# Designing a helical minibinder against ribosome-binding factor A

A lone tryptophan lies in a loop near the N-terminus of the target, bacterial ribosome-binding factor A. The site around it takes in that loop, a neighboring β-sheet and a C-terminal helix.

Target sequence: MAARPMHANPDLAGIWEKPRRRPARVADTIKTEIALLLLRKIKDPRLTQVTITNVSVTDDLAMARVFYSVYEDAAAEEAGQGLLKATGFIRSHLAHVLSMRHVPKLLFLYDESLRRQADMERLFHEIEQEDGSKTD

Starting binder, with 63 residues and three helices: QSEVERLLASMSTSELREAFRDYQEMMRAVKSSSGDPPDSEARIAALYQYRDDLYRVVKRRAQ

All structures and outcomes here were computed predictions, and none was measured in a laboratory. Each variant was built on and compared with the template, meaning the best design so far. Changes always refer to binder residues.

## Glu15Gln

Glu15, in the binder's second helix, rested against target Met1. Applied to the template, the change was predicted to be binding-neutral and was not kept. Glutamine found no steady partner, suggesting that neither the charge nor the contact mattered much.

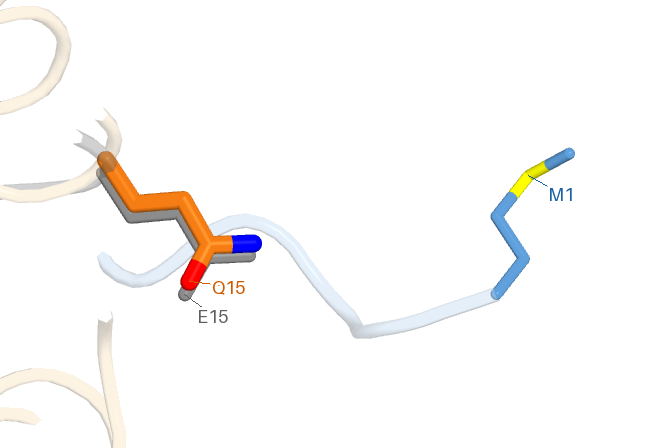
Glu15Gln beside target Met1, with the old side chain gray, the new one orange and target residues blue. Here and below, any dashes link polar atoms that lie close in one sampled model; the text goes by what most predictions agree on, which may be fewer bonds.

## Asp22Glu

Asp22, also in helix 2, formed a salt bridge with target Arg4 and touched Met6. The variant's modelled hold was neither firmer nor looser, and the template stood. The longer glutamate kept the bridge and reached target Trp16 in place of Met6, so either acid seemed adequate.

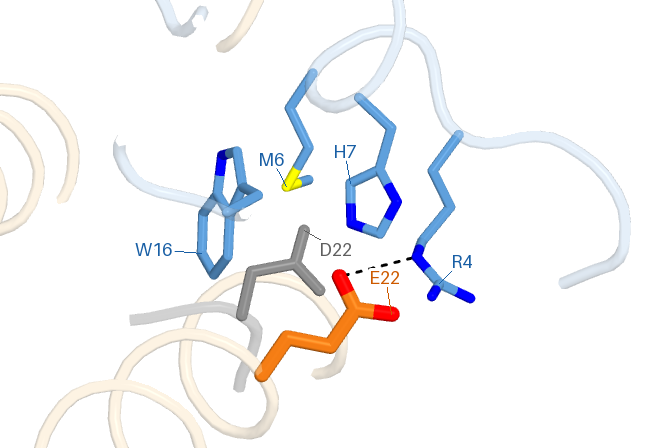
Asp22Glu with target Arg4, Met6, His7 and Trp16.

## Val4Glu

Val4, in helix 1, only grazed target Pro5, Ala8 and Asn9. Glutamate conserved the predicted affinity and was not adopted. It hydrogen-bonded to target Asn9 and touched Leu12, but the binder shifted, and its Leu7, Leu8 and Met11 left target Pro5. Gains and losses may have cancelled.

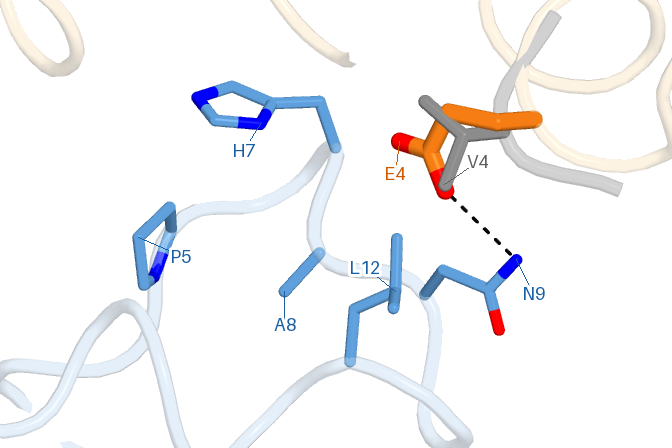
Val4Glu near target Pro5, Asn9 and Leu12.

## Ser40Phe + Tyr50Phe

In helix 3, Ser40 had no steady partner, while Tyr50 lay against target Pro5 and Leu12. When both changes were introduced, predicted binding improved, and this variant became the template.

The binder settled differently, with Phe40 on Arg65 and Phe67 of the target's sheet and Phe50 among target Met6, Leu12, Ile15 and Trp16. A ring at position 40 could cover surface that serine could not reach, and losing the hydroxyl at 50 probably suited those nonpolar neighbors. The comparison could not divide the credit.

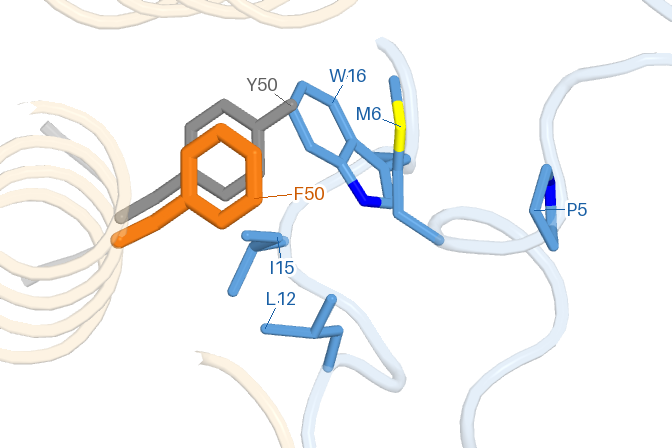
Tyr50Phe among target Pro5, Met6, Leu12, Ile15 and Trp16.

## Lys31Arg + Arg51Tyr

Lys31, in helix 2, touched target Asn54 and Phe67, paired with Asp111 and hydrogen-bonded to Ser113. Arg51, in helix 3, paired with target Glu112 but lay against the like-charged Arg116. The variant was predicted to bind better, and both changes were carried forward.

Arg31 kept the Asp111 salt bridge and Phe67 contact, and its backbone bonded to target Ser56. Tyr51 lay on target Arg116 and Met120, and binder Tyr23 and Tyr48 also engaged Arg116. Relief of charge repulsion was a plausible contribution, although neither change was tested alone.

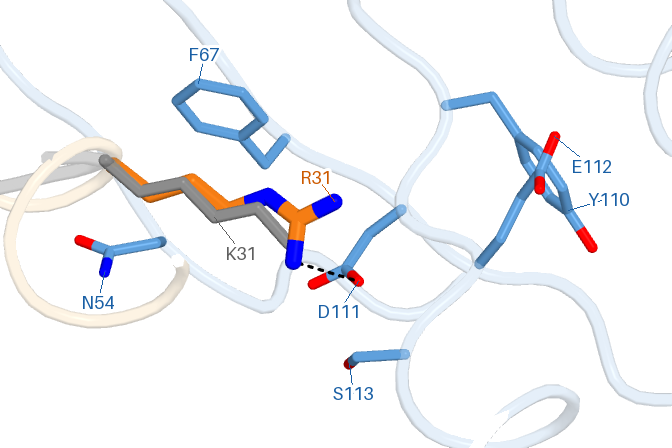
Lys31Arg with target Asn54, Phe67, Asp111 and Ser113.

## Arg43Trp

Arg43, in helix 3, hydrogen-bonded to the backbone of target Ile15 and Glu17. Tryptophan produced weaker predicted binding and was discarded. It leaned on Ile15 without making those bonds. Either their loss or the awkward fit of a large, rigid ring beside the loop could have been responsible.

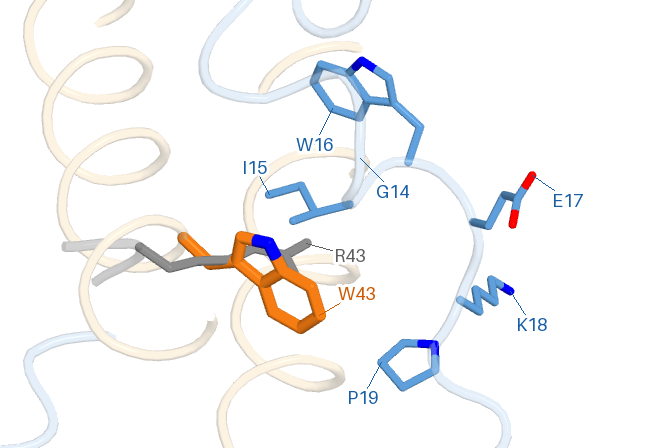
Arg43Trp beside the target loop from Gly14 to Pro19.

## Phe20Gln + Asp52Ser

Phe20, in helix 2, lay on Gln117 and Met120 of the target's C-terminal helix, while Asp52, in helix 3, just brushed target Arg116. Together the changes disfavored binding in the prediction and were dropped.

Gln20 touched target Met120 and Phe124, and Ser52 had no steady contact. A polar amide probably covered this greasy surface less well than a ring, though removing an acid near Arg116 may also have been costly.

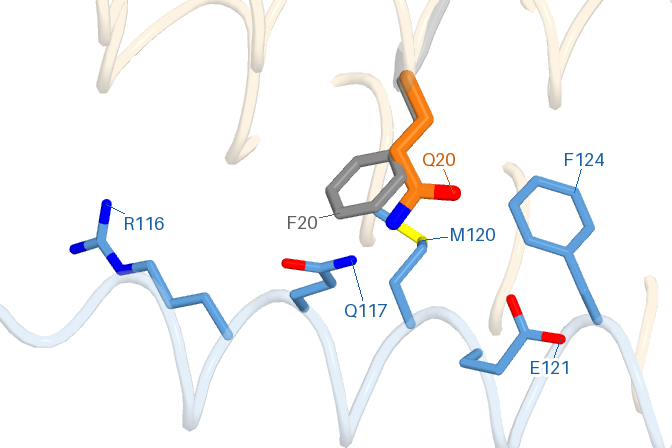
Phe20Gln facing target Gln117, Met120 and Phe124.

## Leu54Met

Leu54, in helix 3, packed against target Met120. The variant's computed hold was looser, so leucine stayed. Methionine touched the same residue, leaving no obvious local explanation, although elsewhere binder Tyr23 lost its hydrogen bond to target Arg116.

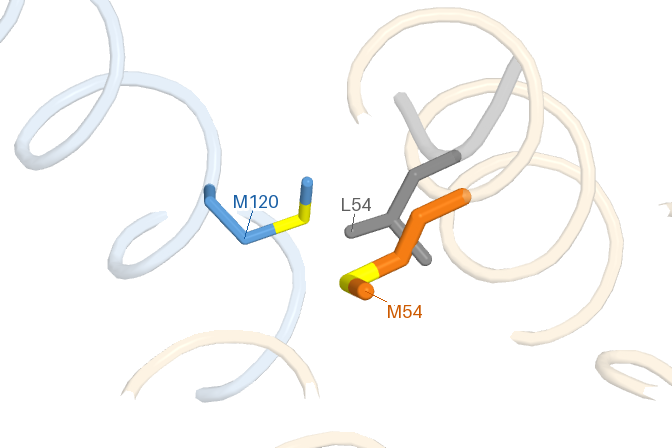
Leu54Met against target Met120.

## Arg31Phe + Tyr51Phe

Arg31 contacted target Ser56, Phe67 and Asp111, and Tyr51 lay on target Arg116 and Met120. With phenylalanine at both positions, predicted affinity was severely compromised, and the template was retained.

Phe31 touched target Asn54 and Phe67, but the Asp111 salt bridge and the backbone bond to Ser56 were gone. Phe51 kept its predecessor's partners and added target Ser113 and Gln117. This made position 31 the likelier source of the loss, without clearing the missing tyrosine hydroxyl.

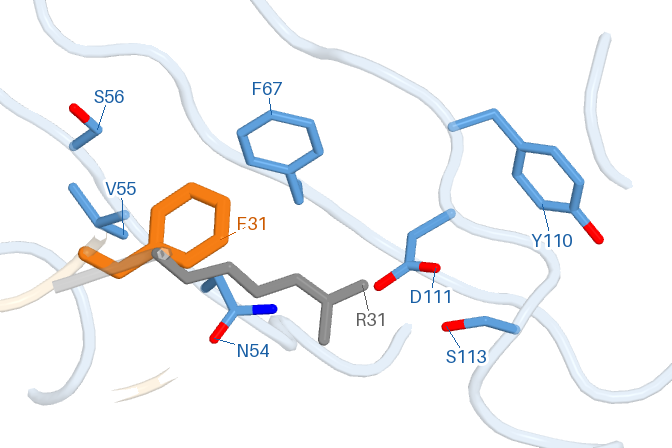
Arg31Phe with target Asn54, Ser56, Phe67 and Asp111.

## Leu47Phe

Leu47, in helix 3, rested on target Ile15. When phenylalanine was introduced, modelled binding weakened, and the change was set aside. The ring reached target Trp16 as well as Ile15, but may have been too bulky for the space. An added contact did not guarantee a better fit.

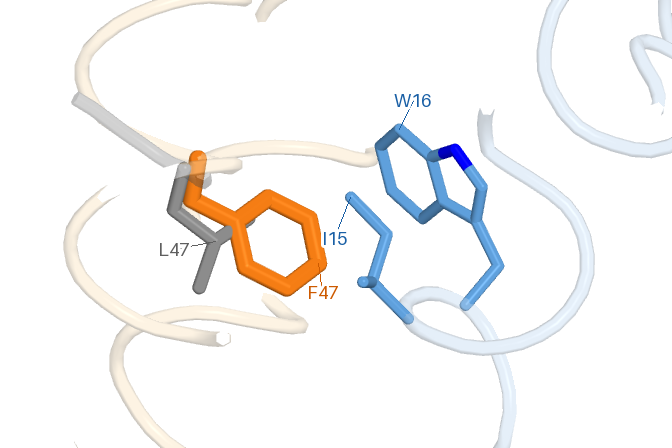
Leu47Phe beside target Ile15 and Trp16.

## Glu15Asp + Arg31Gly

Glu15 now scarcely reached target Ala2, whereas Arg31 engaged target Ser56, Phe67 and Asp111. Next to the template, this variant was predicted to bind worse and was not kept.

Asp15 had no steady partner, and Gly31 offered only a backbone hydrogen bond to target Asn54. Since position 15 had tolerated glutamine, the likelier cause was losing arginine's charge and packing, perhaps compounded by glycine's tendency to loosen helices.

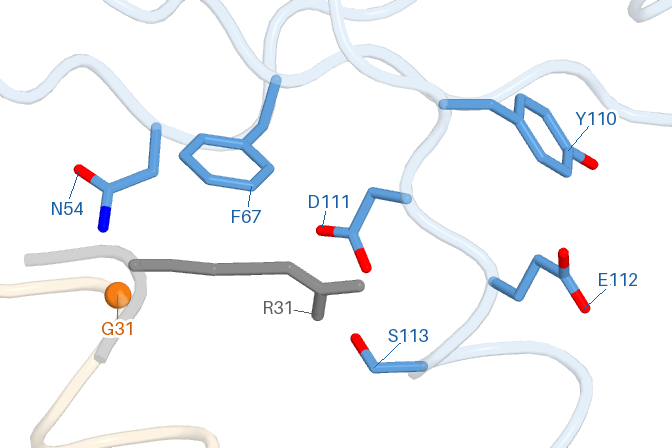
Arg31Gly near target Asn54, Phe67 and Asp111.

## Phe40Lys

Phe40 covered target Arg65 and Phe67. Lysine alone produced weaker predicted binding, so phenylalanine remained. Lys40 hydrogen-bonded to target Ser56 but gave up both packing partners. The polar bond apparently could not replace a ring on the sheet, and a positive charge near Arg65 may have been unwelcome.

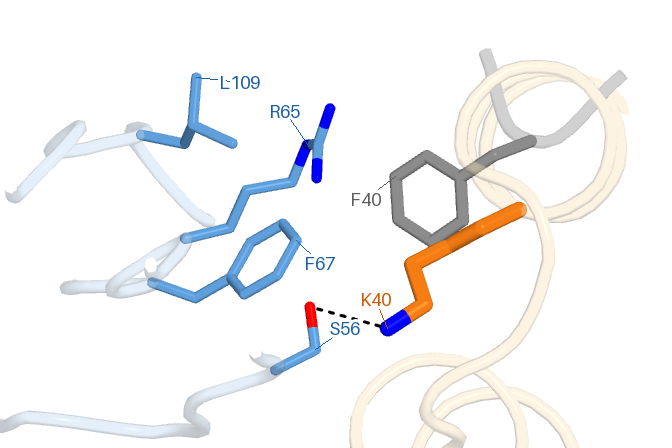
Phe40Lys over target Ser56, Arg65, Phe67 and Leu109.

## Gly35Leu

Gly35, in the loop between binder helices 2 and 3, made only glancing contact with target Thr58 and Arg65. Leucine was predicted to favor binding, and this variant became the template.

Leu35 packed on target Pro19, and its backbone hydrogen-bonded to Arg65. Binder Val30 also met Pro19, while binder Ser34 formed a backbone-to-backbone bond with target Arg20. Leucine probably supplied a nonpolar partner for the proline ring while restraining a flexible loop. The gain came despite losing the bond from binder Tyr23 to target Arg116, so that bond appeared dispensable.

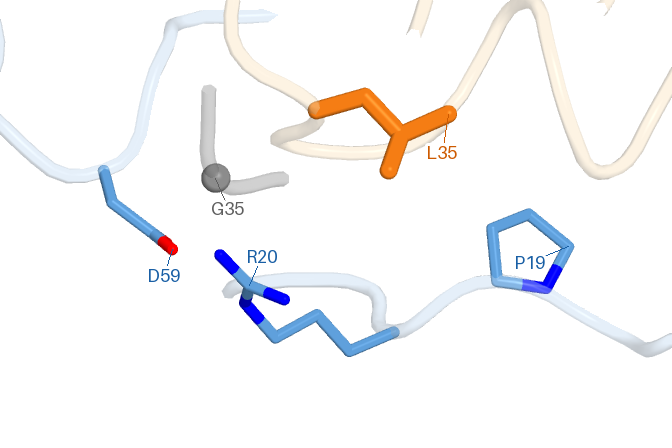
Gly35Leu with target Pro19, Arg20 and Asp59.

## Arg17Lys + Tyr48Asn

Arg17, in helix 2, paired with target Glu121 and Glu128 and touched Phe124. Tyr48, in helix 3, lay on target Arg116. The variant's predicted hold was no firmer or looser, and the template stood.

Lys17 kept Glu128 and Phe124 but lost Glu121, while Asn48 hydrogen-bonded to Arg116. Each replacement seemed to preserve enough of the original interaction.

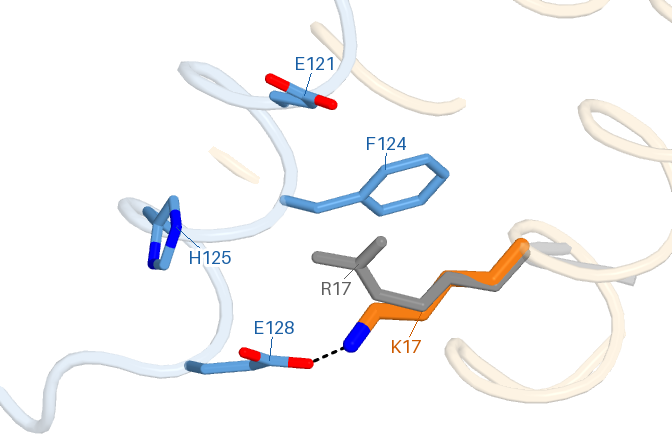
Arg17Lys with target Glu121, Phe124 and Glu128.

## Arg43Ala

Arg43 touched target Ile15 and still bonded to the backbone there and at Glu17. Alanine conserved the modelled affinity and was not adopted. It made no steady contact, so the arginine's hydrogen bonds were evidently expendable in this template. Tryptophan's earlier penalty was therefore more likely a matter of bulk.

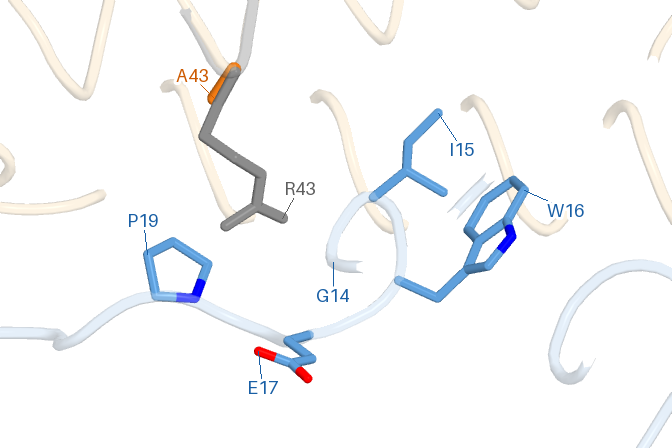
Arg43Ala beside target Ile15, Trp16 and Glu17.

## Pro37Gly + Tyr55Val

Pro37, at the start of helix 3, touched target Met63, and Tyr55 spread across target Asp119, Met120 and Leu123. The changes left predicted binding essentially unchanged and were not retained.

Gly37 merely skimmed target Arg65, and Val55 hardly reached Met120 and Leu123. Either the lost packing contributed little, or a new bond from the backbone of binder Asp36 to Arg65 compensated.

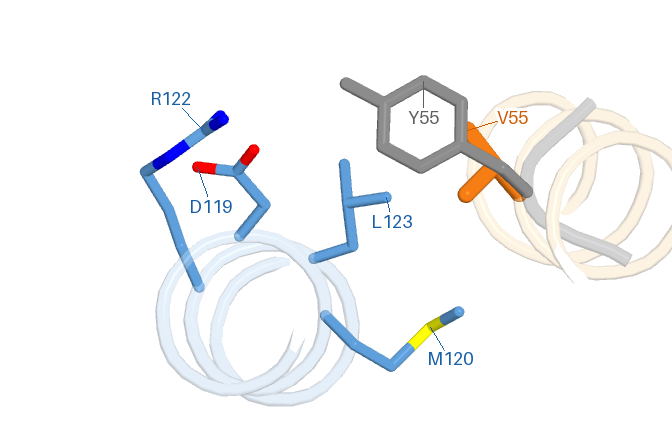
Tyr55Val facing target Asp119, Met120 and Leu123.

## Val30Ala + Leu47Ile

Val30, in helix 2, lay on target Pro19, and Leu47 on target Ile15. The variant was predicted to bind about as well as the template, which stayed in place.

Ala30 nearly lost touch with Pro19, perhaps tolerably because binder Leu35 also covered it. Ile47 kept the Ile15 contact. Together with the phenylalanine result, this suggested that position 47 suited an aliphatic side chain of about leucine's size.

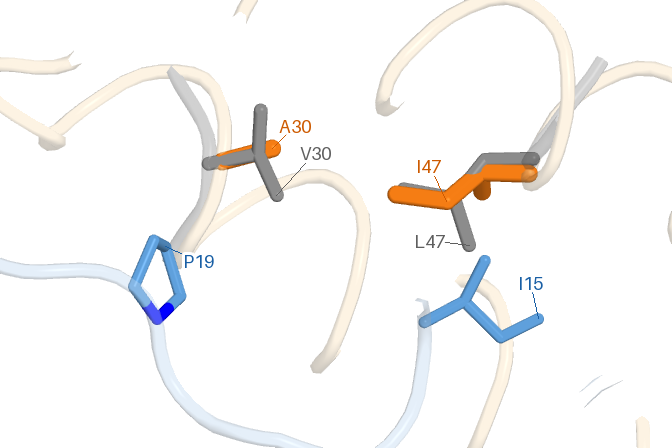
Val30Ala and Leu47Ile with target Pro19 and Ile15.

## The final design

The best design was the Gly35Leu variant, which carried Lys31Arg + Gly35Leu + Ser40Phe + Tyr50Phe + Arg51Tyr. It was predicted to bind far better than the starting binder, with a confidently modelled interface.

Final sequence: QSEVERLLASMSTSELREAFRDYQEMMRAVRSSSLDPPDFEARIAALYQFYDDLYRVVKRRAQ

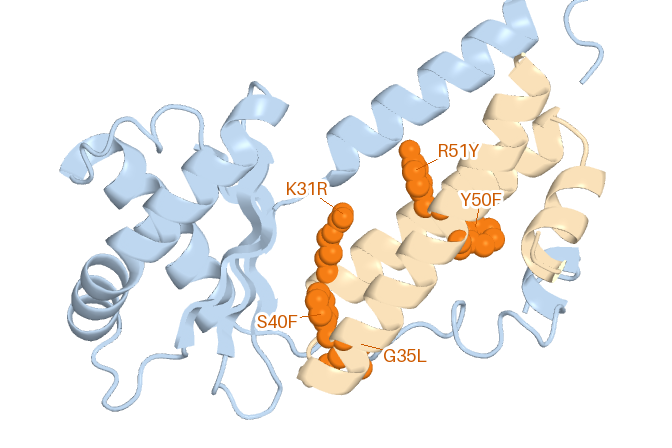
The final complex, with the target pale blue, the binder pale orange and the side chains that differ from the start shown as orange spheres.

## What the target asks of a binder

Along the target's N-terminal region, the predictions favored well-fitted nonpolar side chains: Phe50 among target Met6, Leu12, Ile15 and Trp16, leucine or isoleucine at 47 against Ile15, and Leu35 on Pro19. On the sheet, they favored an aromatic ring at 40 over target Arg65 and Phe67, and a long basic residue at 31. The evidence for 31 and 50 came only from paired changes, and Arg31's salt bridge to target Asp111 was absent from the final model.

Against the C-terminal helix, the favored arrangement placed Phe20, Tyr51 and Leu54 around target Met120, with an uncharged ring at 51 facing Arg116. Either arginine or lysine at 17 could pair with target Glu128.

The predictions argued against large rings at 43 and 47, lysine at 40 and methionine at 54. Less directly, they discouraged a polar residue at 20 and phenylalanine or glycine at 31. Overall, they favored covering the target's nonpolar patches with side chains sized to fit.